# Side-chain choices for a nanobody against a Comamonadaceae response regulator

The target is a response regulatory domain-containing protein from Comamonadaceae, possibly just one domain of it, and the binder is a nanobody (VHH).

Target sequence: MSLRLMIVDDSRMSRLILQGLILQTHPQWTIVHASSGEEALQLVRENPVDLVSMDFNMAGMNGLEAALALREILPAVPIAILTANVQAAVQGRIEEAGMVFIAKPITASAAAQLAALAGA

Starting nanobody: QWQLVESGGGLVQAGGSLRLSCTASGFTGSIGNVGWYRQTAGNEREWVAFIYYNGLAYYADSVKGRFTISRDNAKNTVYLQMNSLKPEDTAVYYCAASIRGRPSEYHWGQGTPVTVSS

In silico complex, binder last:
Amino acid sequence: MSLRLMIVDDSRMSRLILQGLILQTHPQWTIVHASSGEEALQLVRENPVDLVSMDFNMAGMNGLEAALALREILPAVPIAILTANVQAAVQGRIEEAGMVFIAKPITASAAAQLAALAGA
Amino acid sequence: QWQLVESGGGLVQAGGSLRLSCTASGFTGSIGNVGWYRQTAGNEREWVAFIYYNGLAYYADSVKGRFTISRDNAKNTVYLQMNSLKPEDTAVYYCAASIRGRPSEYHWGQGTPVTVSS
Repeated sequence: MSLRLMIVDDSRMSRLILQGLILQTHPQWTIVHASSGEEALQLVRENPVDLVSMDFNMAGMNGLEAALALREILPAVPIAILTANVQAAVQGRIEEAGMVFIAKPITASAAAQLAALAGA
Repeated sequence: QWQLVESGGGLVQAGGSLRLSCTASGFTGSIGNVGWYRQTAGNEREWVAFIYYNGLAYYADSVKGRFTISRDNAKNTVYLQMNSLKPEDTAVYYCAASIRGRPSEYHWGQGTPVTVSS
């Protein structure tokens, strides 16, 4: 059962940490890296993905803007937005857009929450 | 392969309620994540509600507090309970559902019209 997870974050270190945690329990998954919302949109037009992890704070297109655009292309794919900002108003905005809120830091628990959204 | 069939649409007075159903058939698998969308003539489809396989449910701001999405996995069916309906809820409602464990493999239903009269 090989799923494609796209990790969208402008920090390479953050993407590698999450990749490592996911591959510990799902070594058969394919990890697609994107460093921006714009790159994420480009990549999914070429090849669909099964799950998206999206950092909230990115230069240019922010994570919520990118997630909304991705939803138009991928109507049944789970999109989780990862952020250290745990204010209820931020969480509310994310959830009102149909996205899952996952609090940073990137831990094994956060990775497990993310993976569960794909039905894995 | 498998088909989605929406039902439950129709004509209703403002303030009324309807329950839409989205049922999968055509093989022995299970539906995964399901979204409800709506579309008026000349406009793009707009997201309404989404339910993940694990039961987490989310709603667009325009319907929050009035609509409830739920699922019955034994029947491969997802419901959209629409309460306190307004004329601006008038649209064709579509469901999109994936195969469990393969969210990028999804199907659209054919749509069920909802008309809310003032």

The site is mostly loops. One stretch of the target runs from Pro75 to Pro78, with Asp50 on a nearby loop. Another leads from helical Glu95 and Glu96 through Gly98 to Val100 on a strand, and Leu117 to Ala120 add a patch at the C-terminal end. The nanobody meets this surface with its CDRs and with framework residues such as Tyr37, Trp47 and Trp108. Numbering is sequential along each chain, with no antibody scheme applied.

All structures here are computed, and each statement about binding is a prediction from the modeled interface, with nothing measured. Each variant is made from the current lead and compared with it, beginning with the starting nanobody.

## 1. S104Y

Ser104 in CDR3 sits against target Asp50 and hydrogen-bonds to it through backbone and side chain. Against the target, the S104Y form is predicted to perform far worse than the current lead. No reliable binding pose emerges, so there are no new contacts to read. Probably the large ring cannot fit where serine holds its hydroxyl close to the carboxylate.

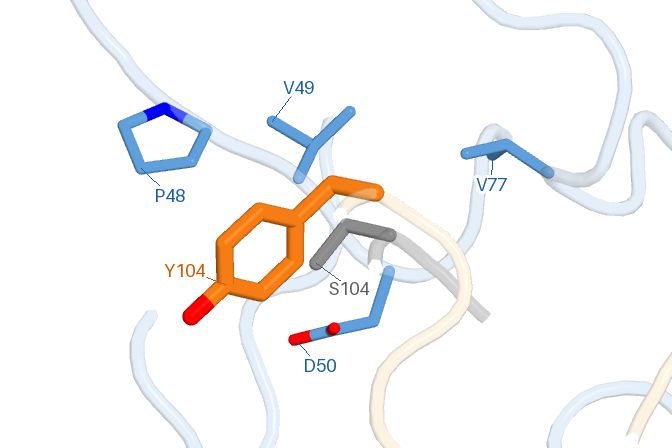
S104Y with the old side chain in gray, the new one in orange, and target Pro48, Val49, Asp50 and Val77 in blue. Dashes in these pictures mark polar contacts in a single prediction; the text follows the consensus of the predictions, so the two can differ.

## 2. F50D

The nanobody's Phe50, in CDR2, rests on target Arg71 and Ala76. Predicted affinity following F50D turns out much lower, and the complex cannot be modeled with confidence. Aspartate might look like a partner for the arginine, but losing the ring and partly burying a charge likely costs more than any pairing returns.

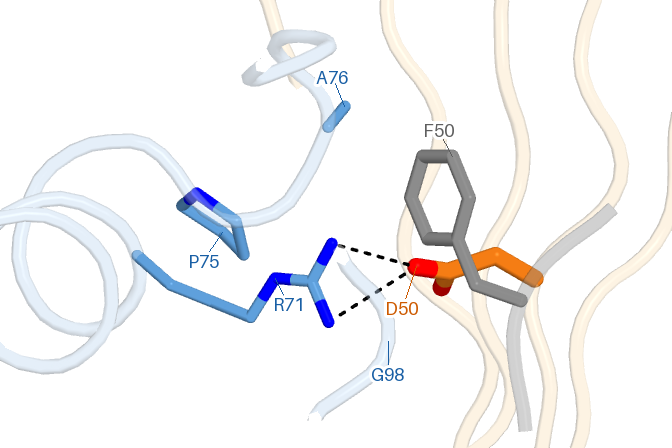
F50D beside target Arg71, Pro75, Ala76 and Gly98.

## 3. R102E

Arg102 in CDR3 only grazes target Asp50 and Ala118. R102E is predicted to be a setback. The glutamate finds a contact with target Met1, but it also replaces a positive charge with a negative one near Asp50, which may be the larger effect.

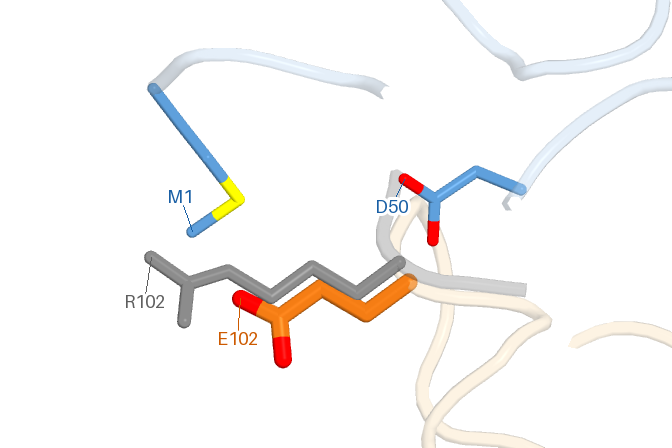
R102E with target Met1 and Asp50.

## 4. Y58S

Tyr58 in CDR2 lies across target Glu95, Gly98 and Val100. The modeled effect of Y58S is unfavorable for binding. Serine reaches only Gly98, which suggests that this patch needs a broad side chain to cover it.

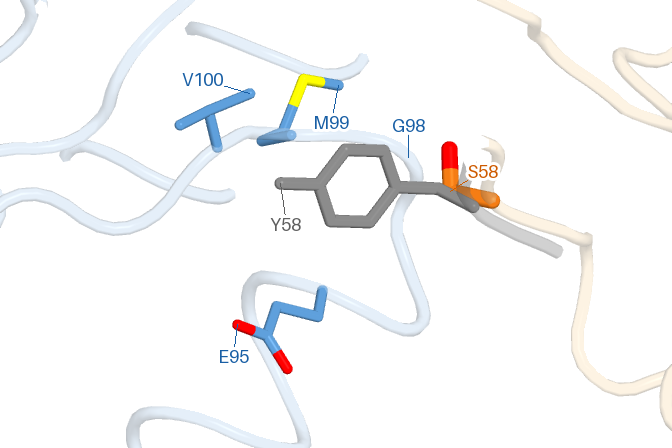
Y58S facing target Glu95, Gly98, Met99 and Val100.

## 5. Y58F

This mutation removes only the hydroxyl from the same tyrosine, leaving the ring that covers target Glu95, Gly98 and Val100. The computed change in binding for Y58F is an increase, and the variant becomes the current lead. Phe58 contacts Glu95 and Val100. Taken with the serine result, this suggests that the ring does the useful work, while the hydroxyl may lose water without gaining a partner.

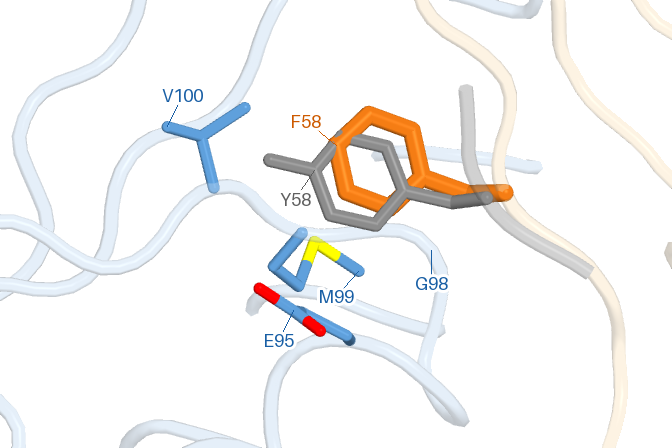
Y58F alongside target Glu95, Gly98, Met99 and Val100.

## 6. Y106H

In the current lead, CDR3's Tyr106 leans on target Pro75 and hydrogen-bonds to the backbone of target Ile73. The Y106H form is predicted to perform on a par with the lead and is not carried forward. Histidine keeps the proline contact but not the hydrogen bond, and binder Phe50 loses touch with target Arg71. A flat ring against the proline may be most of what this position needs.

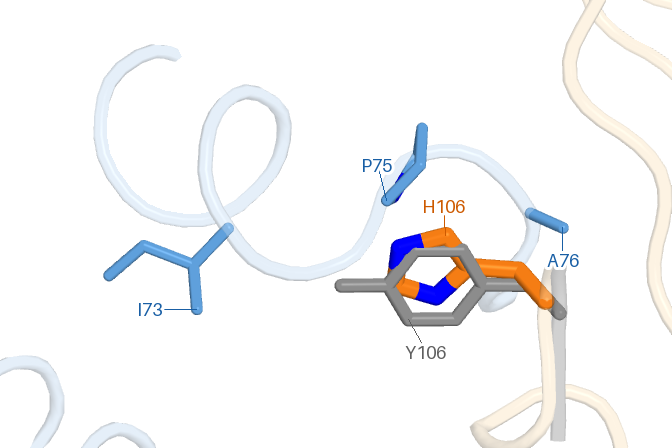
Y106H near target Ile73, Pro75 and Ala76.

## 7. N54Y

Asn54 in CDR2 makes a backbone-to-backbone hydrogen bond with target Ala120. Modeled affinity after N54Y comes out far lower. The tyrosine lies against Ala120, but the hydrogen bond is gone and binder Asn33 no longer packs against target Ala76. Asparagine often supports tight turns, so the swap may disturb the loop's shape. Even a backbone contact can depend on the side chain.

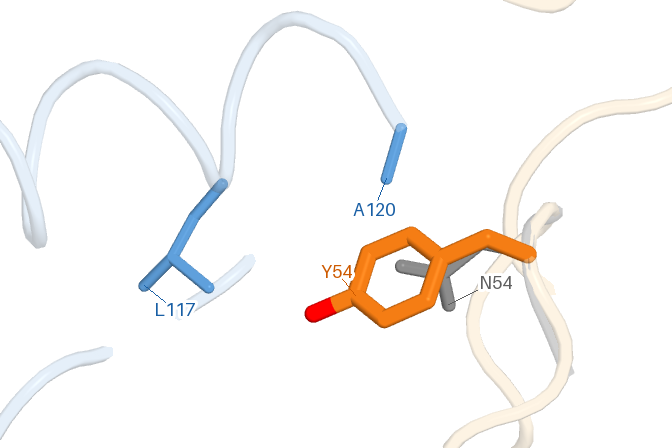
N54Y with target Leu117 and Ala120.

## 8. G35V

Gly35 in CDR1 makes only marginal contact with target Pro75. G35V is likely a major setback, going by the prediction. Valine does reach the proline, and binder Phe58 picks up target Met99. However, binder Tyr37 loses its packing against target Arg71 and Pro75, along with its hydrogen bond to the Pro75 backbone. The added bulk seems to displace a more useful neighbor.

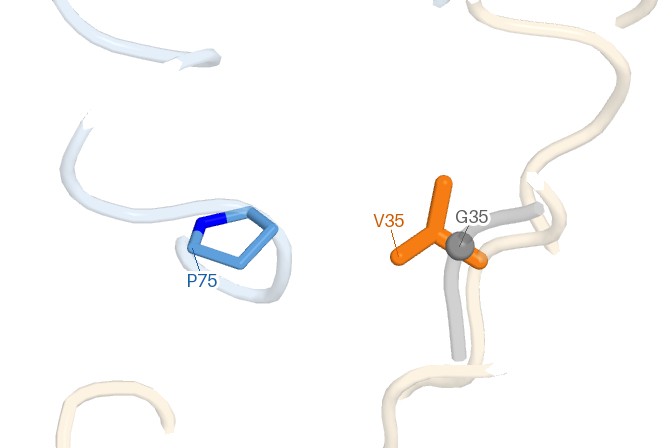
G35V next to target Pro75.

## 9. Y52R

Tyr52 in CDR2 touches a nonpolar cluster on the target: Pro78, Val100, Leu117 and Ala120. The predicted effect of Y52R is strongly unfavorable for binding. The model gives no trustworthy pose, plausibly because these side chains offer nothing to compensate a charged guanidinium group.

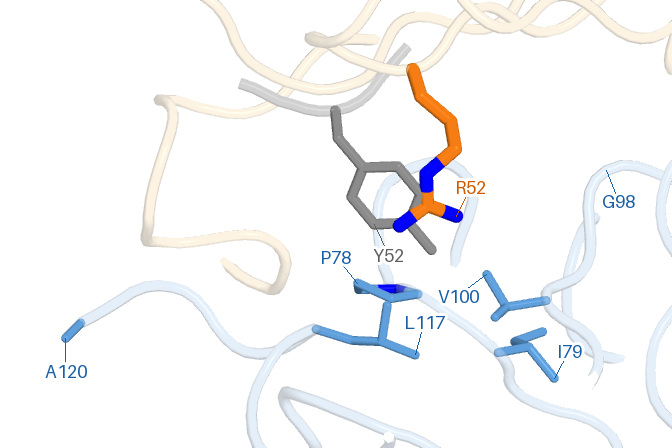
Y52R among target residues including Pro78, Val100, Leu117 and Ala120.

## 10. S98Q

The nanobody's Ser98, in CDR3, just brushes target Ala76. For S98Q, the computed change in binding is a large decrease. Glutamine hydrogen-bonds to the backbone of target Asp50, binder Pro103 reaches target Leu3, and binder Ser104 bonds to the backbone of target Pro48. In exchange, binder Asn33 loses its hydrogen bond and packing with target Ala76, and binder Phe50 leaves target Arg71. The longer side chain apparently gains CDR3 contacts at the expense of the central fit.

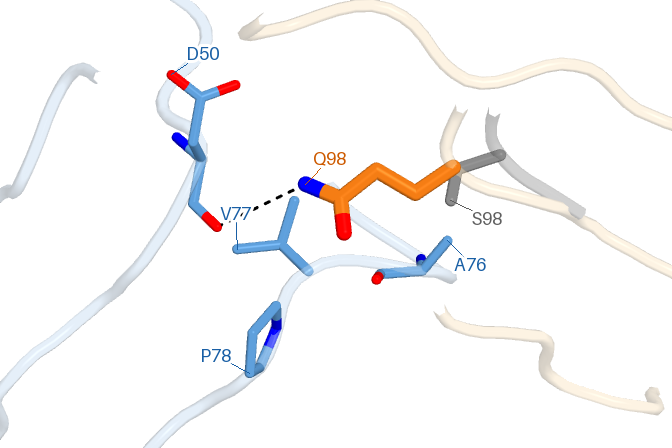
S98Q with target Asp50, Ala76, Val77 and Pro78.

## 11. Y52M

Here methionine replaces the CDR2 tyrosine that touches target Pro78, Val100, Leu117 and Ala120. Against the target, the Y52M form is predicted to outperform the current lead and takes its place, giving Y52M+Y58F. Met52 retains only the Leu117 contact, and binder Phe50 loses target Arg71, so the contacts do not explain the gain. A flexible, uncharged side chain may simply settle against this nonpolar patch with less strain.

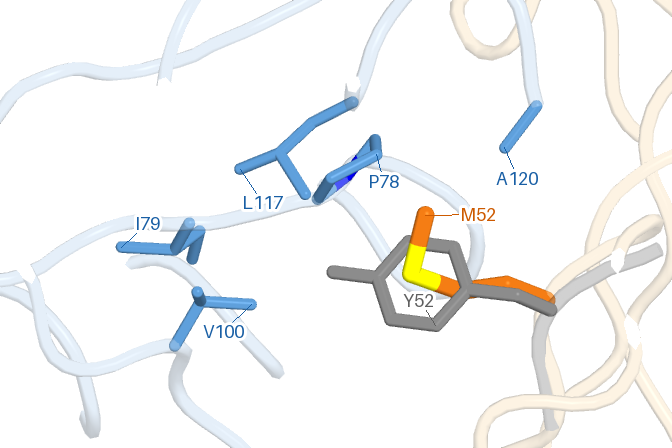
Y52M facing target Pro78, Ile79, Val100, Leu117 and Ala120.

## 12. I99P

Ile99 in CDR3 has no persistent contact with the target. Predicted affinity following I99P is essentially unchanged, and the lead keeps isoleucine. Proline makes no lasting contact either, and the loop seems to tolerate its restricted backbone.

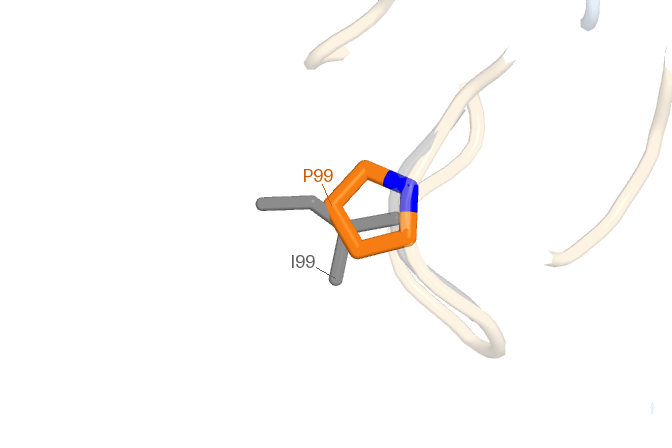
I99P, with no target residue close enough to be drawn.

## 13. L56R

Leu56 in CDR2 also lacks a stable contact with the target. L56R is predicted to be an improvement, making Y52M+L56R+Y58F the current lead. Arg56 forms a salt bridge with target Glu95. Its length and charge probably let it use an acidic group that leucine cannot, without disturbing the rest of the interface.

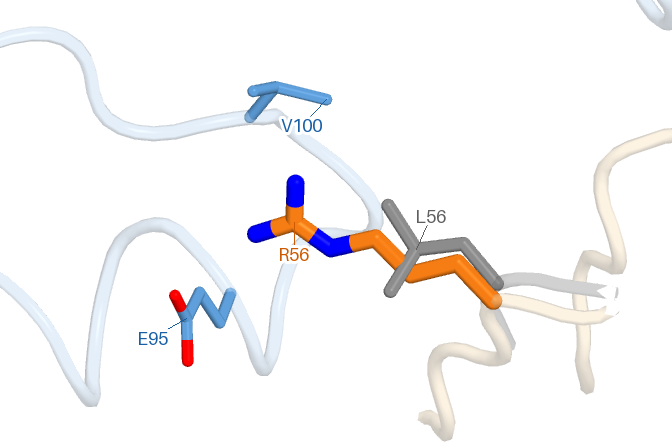
L56R with target Glu95 and Val100.

## 14. Y106L

Binder Tyr106 still rests on target Pro75 and bonds to the backbone of target Ile73. The modeled effect of Y106L is highly unfavorable for binding. Leucine keeps the proline contact and drops the hydrogen bond, just as histidine does, so that bond alone is an unlikely explanation. Aromatic faces stack well on proline rings, which may be the difference, though histidine was tried in an earlier lead.

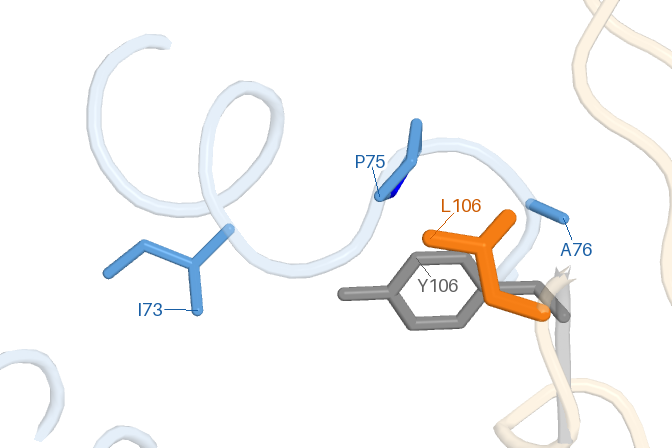
Y106L beside target Ile73, Pro75 and Ala76.

## 15. P103H

Pro103 in CDR3 nestles against target Asp50, Val77 and Pro78. The predicted change in binding for P103H is a decrease. Histidine keeps those contacts and adds hydrogen bonds, from its own backbone to Asp50 and to the backbone of target Ala118. Binder Met52 also gains target Pro78 and Ala120. None of this accounts for the decline, which may reflect the loss of proline's rigidity.

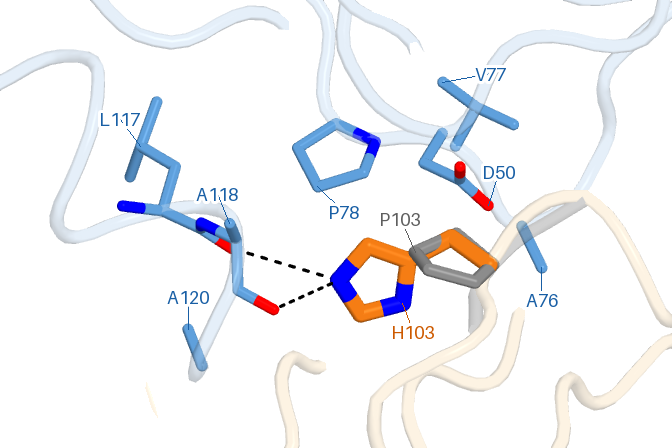
P103H among target residues including Asp50, Val77, Pro78 and Ala118.

## 16. S104T

In the current lead, Ser104 fits against target Pro48, Val49 and Asp50, with backbone and side-chain hydrogen bonds to the aspartate. The S104T form is expected to perform far worse than the lead. Threonine still touches Pro48 and Val49 but loses Asp50 entirely, and binder Asn33 stops packing against target Ala76. Together with the tyrosine result, this points to a space too tight for even an extra methyl group.

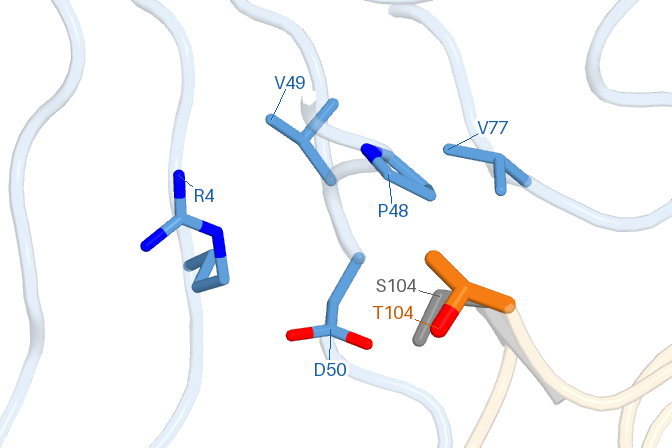
S104T with target Arg4, Pro48, Val49, Asp50 and Val77.

## 17. G35F

This variant puts an aromatic ring on CDR1's Gly35, which only skims target Pro75. Computed affinity after G35F turns out lower. The nanobody adopts a different pose, with Phe35 against target Val100 and Leu117. As with valine, the original arrangement seems to lack room for a side chain, and here the whole binder shifts.

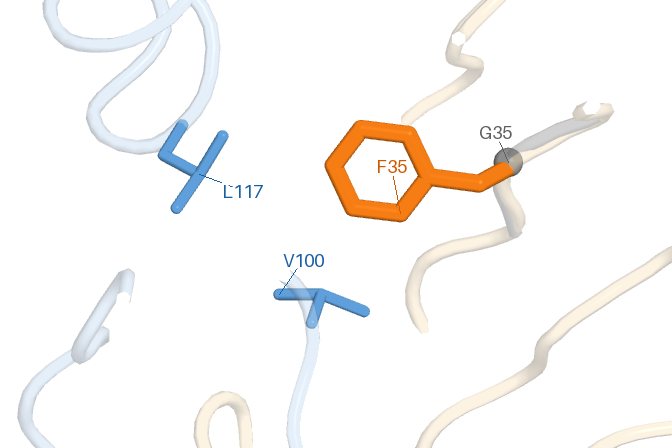
G35F with target Val100 and Leu117, the old binder superimposed on the new pose.

## 18. M52Y

Binder Met52 contacts target Leu117, and this mutation restores the starting tyrosine with Arg56 now present. M52Y is predicted to be a large setback. Tyrosine touches target Pro78 and Val100, while packing is lost between binder Asn33 and target Ala76 and between binder Ser104 and target Val49. That supports the idea that a rigid ring here hinders seating elsewhere.

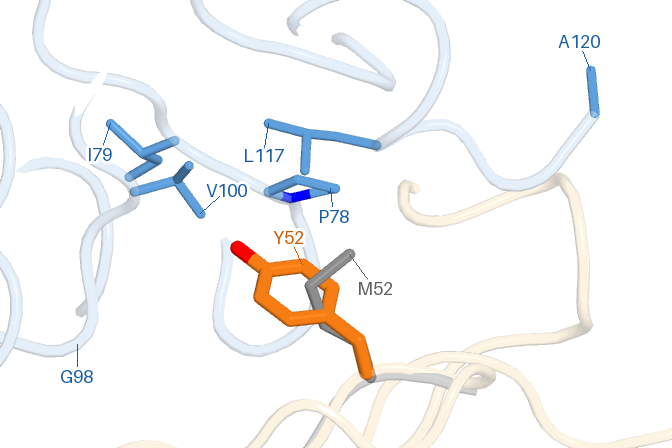
M52Y near target residues including Pro78, Val100 and Leu117.

## 19. N33S

Asn33 in CDR1 lies against target Ala76 and hydrogen-bonds to its backbone. The computed effect of N33S is unfavorable for binding. Serine preserves the hydrogen bond but loses the packing, so asparagine's extra size likely matters along with its polarity.

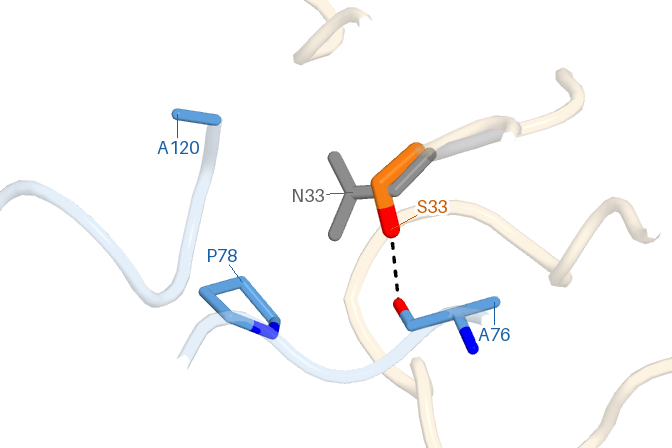
N33S with target Ala76, Pro78 and Ala120.

## The final design and the target's preferences

The best design of the series is Y52M+L56R+Y58F, with all its mutations in CDR2. It is predicted to bind far better than the starting nanobody, and its interface is modeled with confidence.

Final nanobody: QWQLVESGGGLVQAGGSLRLSCTASGFTGSIGNVGWYRQTAGNEREWVAFIMYNGRAFYADSVKGRFTISRDNAKNTVYLQMNSLKPEDTAVYYCAASIRGRPSEYHWGQGTPVTVSS

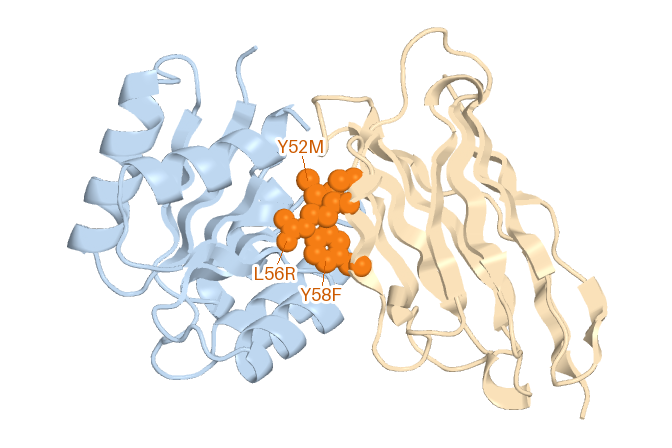
The whole final complex, with the target in pale blue, the binder in pale orange and the side chains that differ from the start as orange spheres.

The predictions favor a binder that fits closely around target Pro75 and Ala76. On the nanobody, that means asparagine at 33, phenylalanine at 50, an aromatic ring at 106, and glycine at 35, which appears to leave Tyr37 room to reach the target. At target Asp50, they favor a compact CDR3 segment, with Pro103 for packing and Ser104 for hydrogen bonding.

In CDR2, the preferred residues are a flexible, nonpolar methionine at 52 against target Leu117, an arginine at 56 paired with target Glu95, and a phenylalanine at 58 over target Glu95 and Val100. Binder Asn54 is also worth keeping.

The models argue against extra bulk at binder positions 35, 98 and 104, against acidic residues at 50 and 102, and against arginine at 52. They also give little reward for new contacts that come at the cost of established ones, so check what each mutation does to the nanobody's hold on target Asp50, Pro75 and Ala76.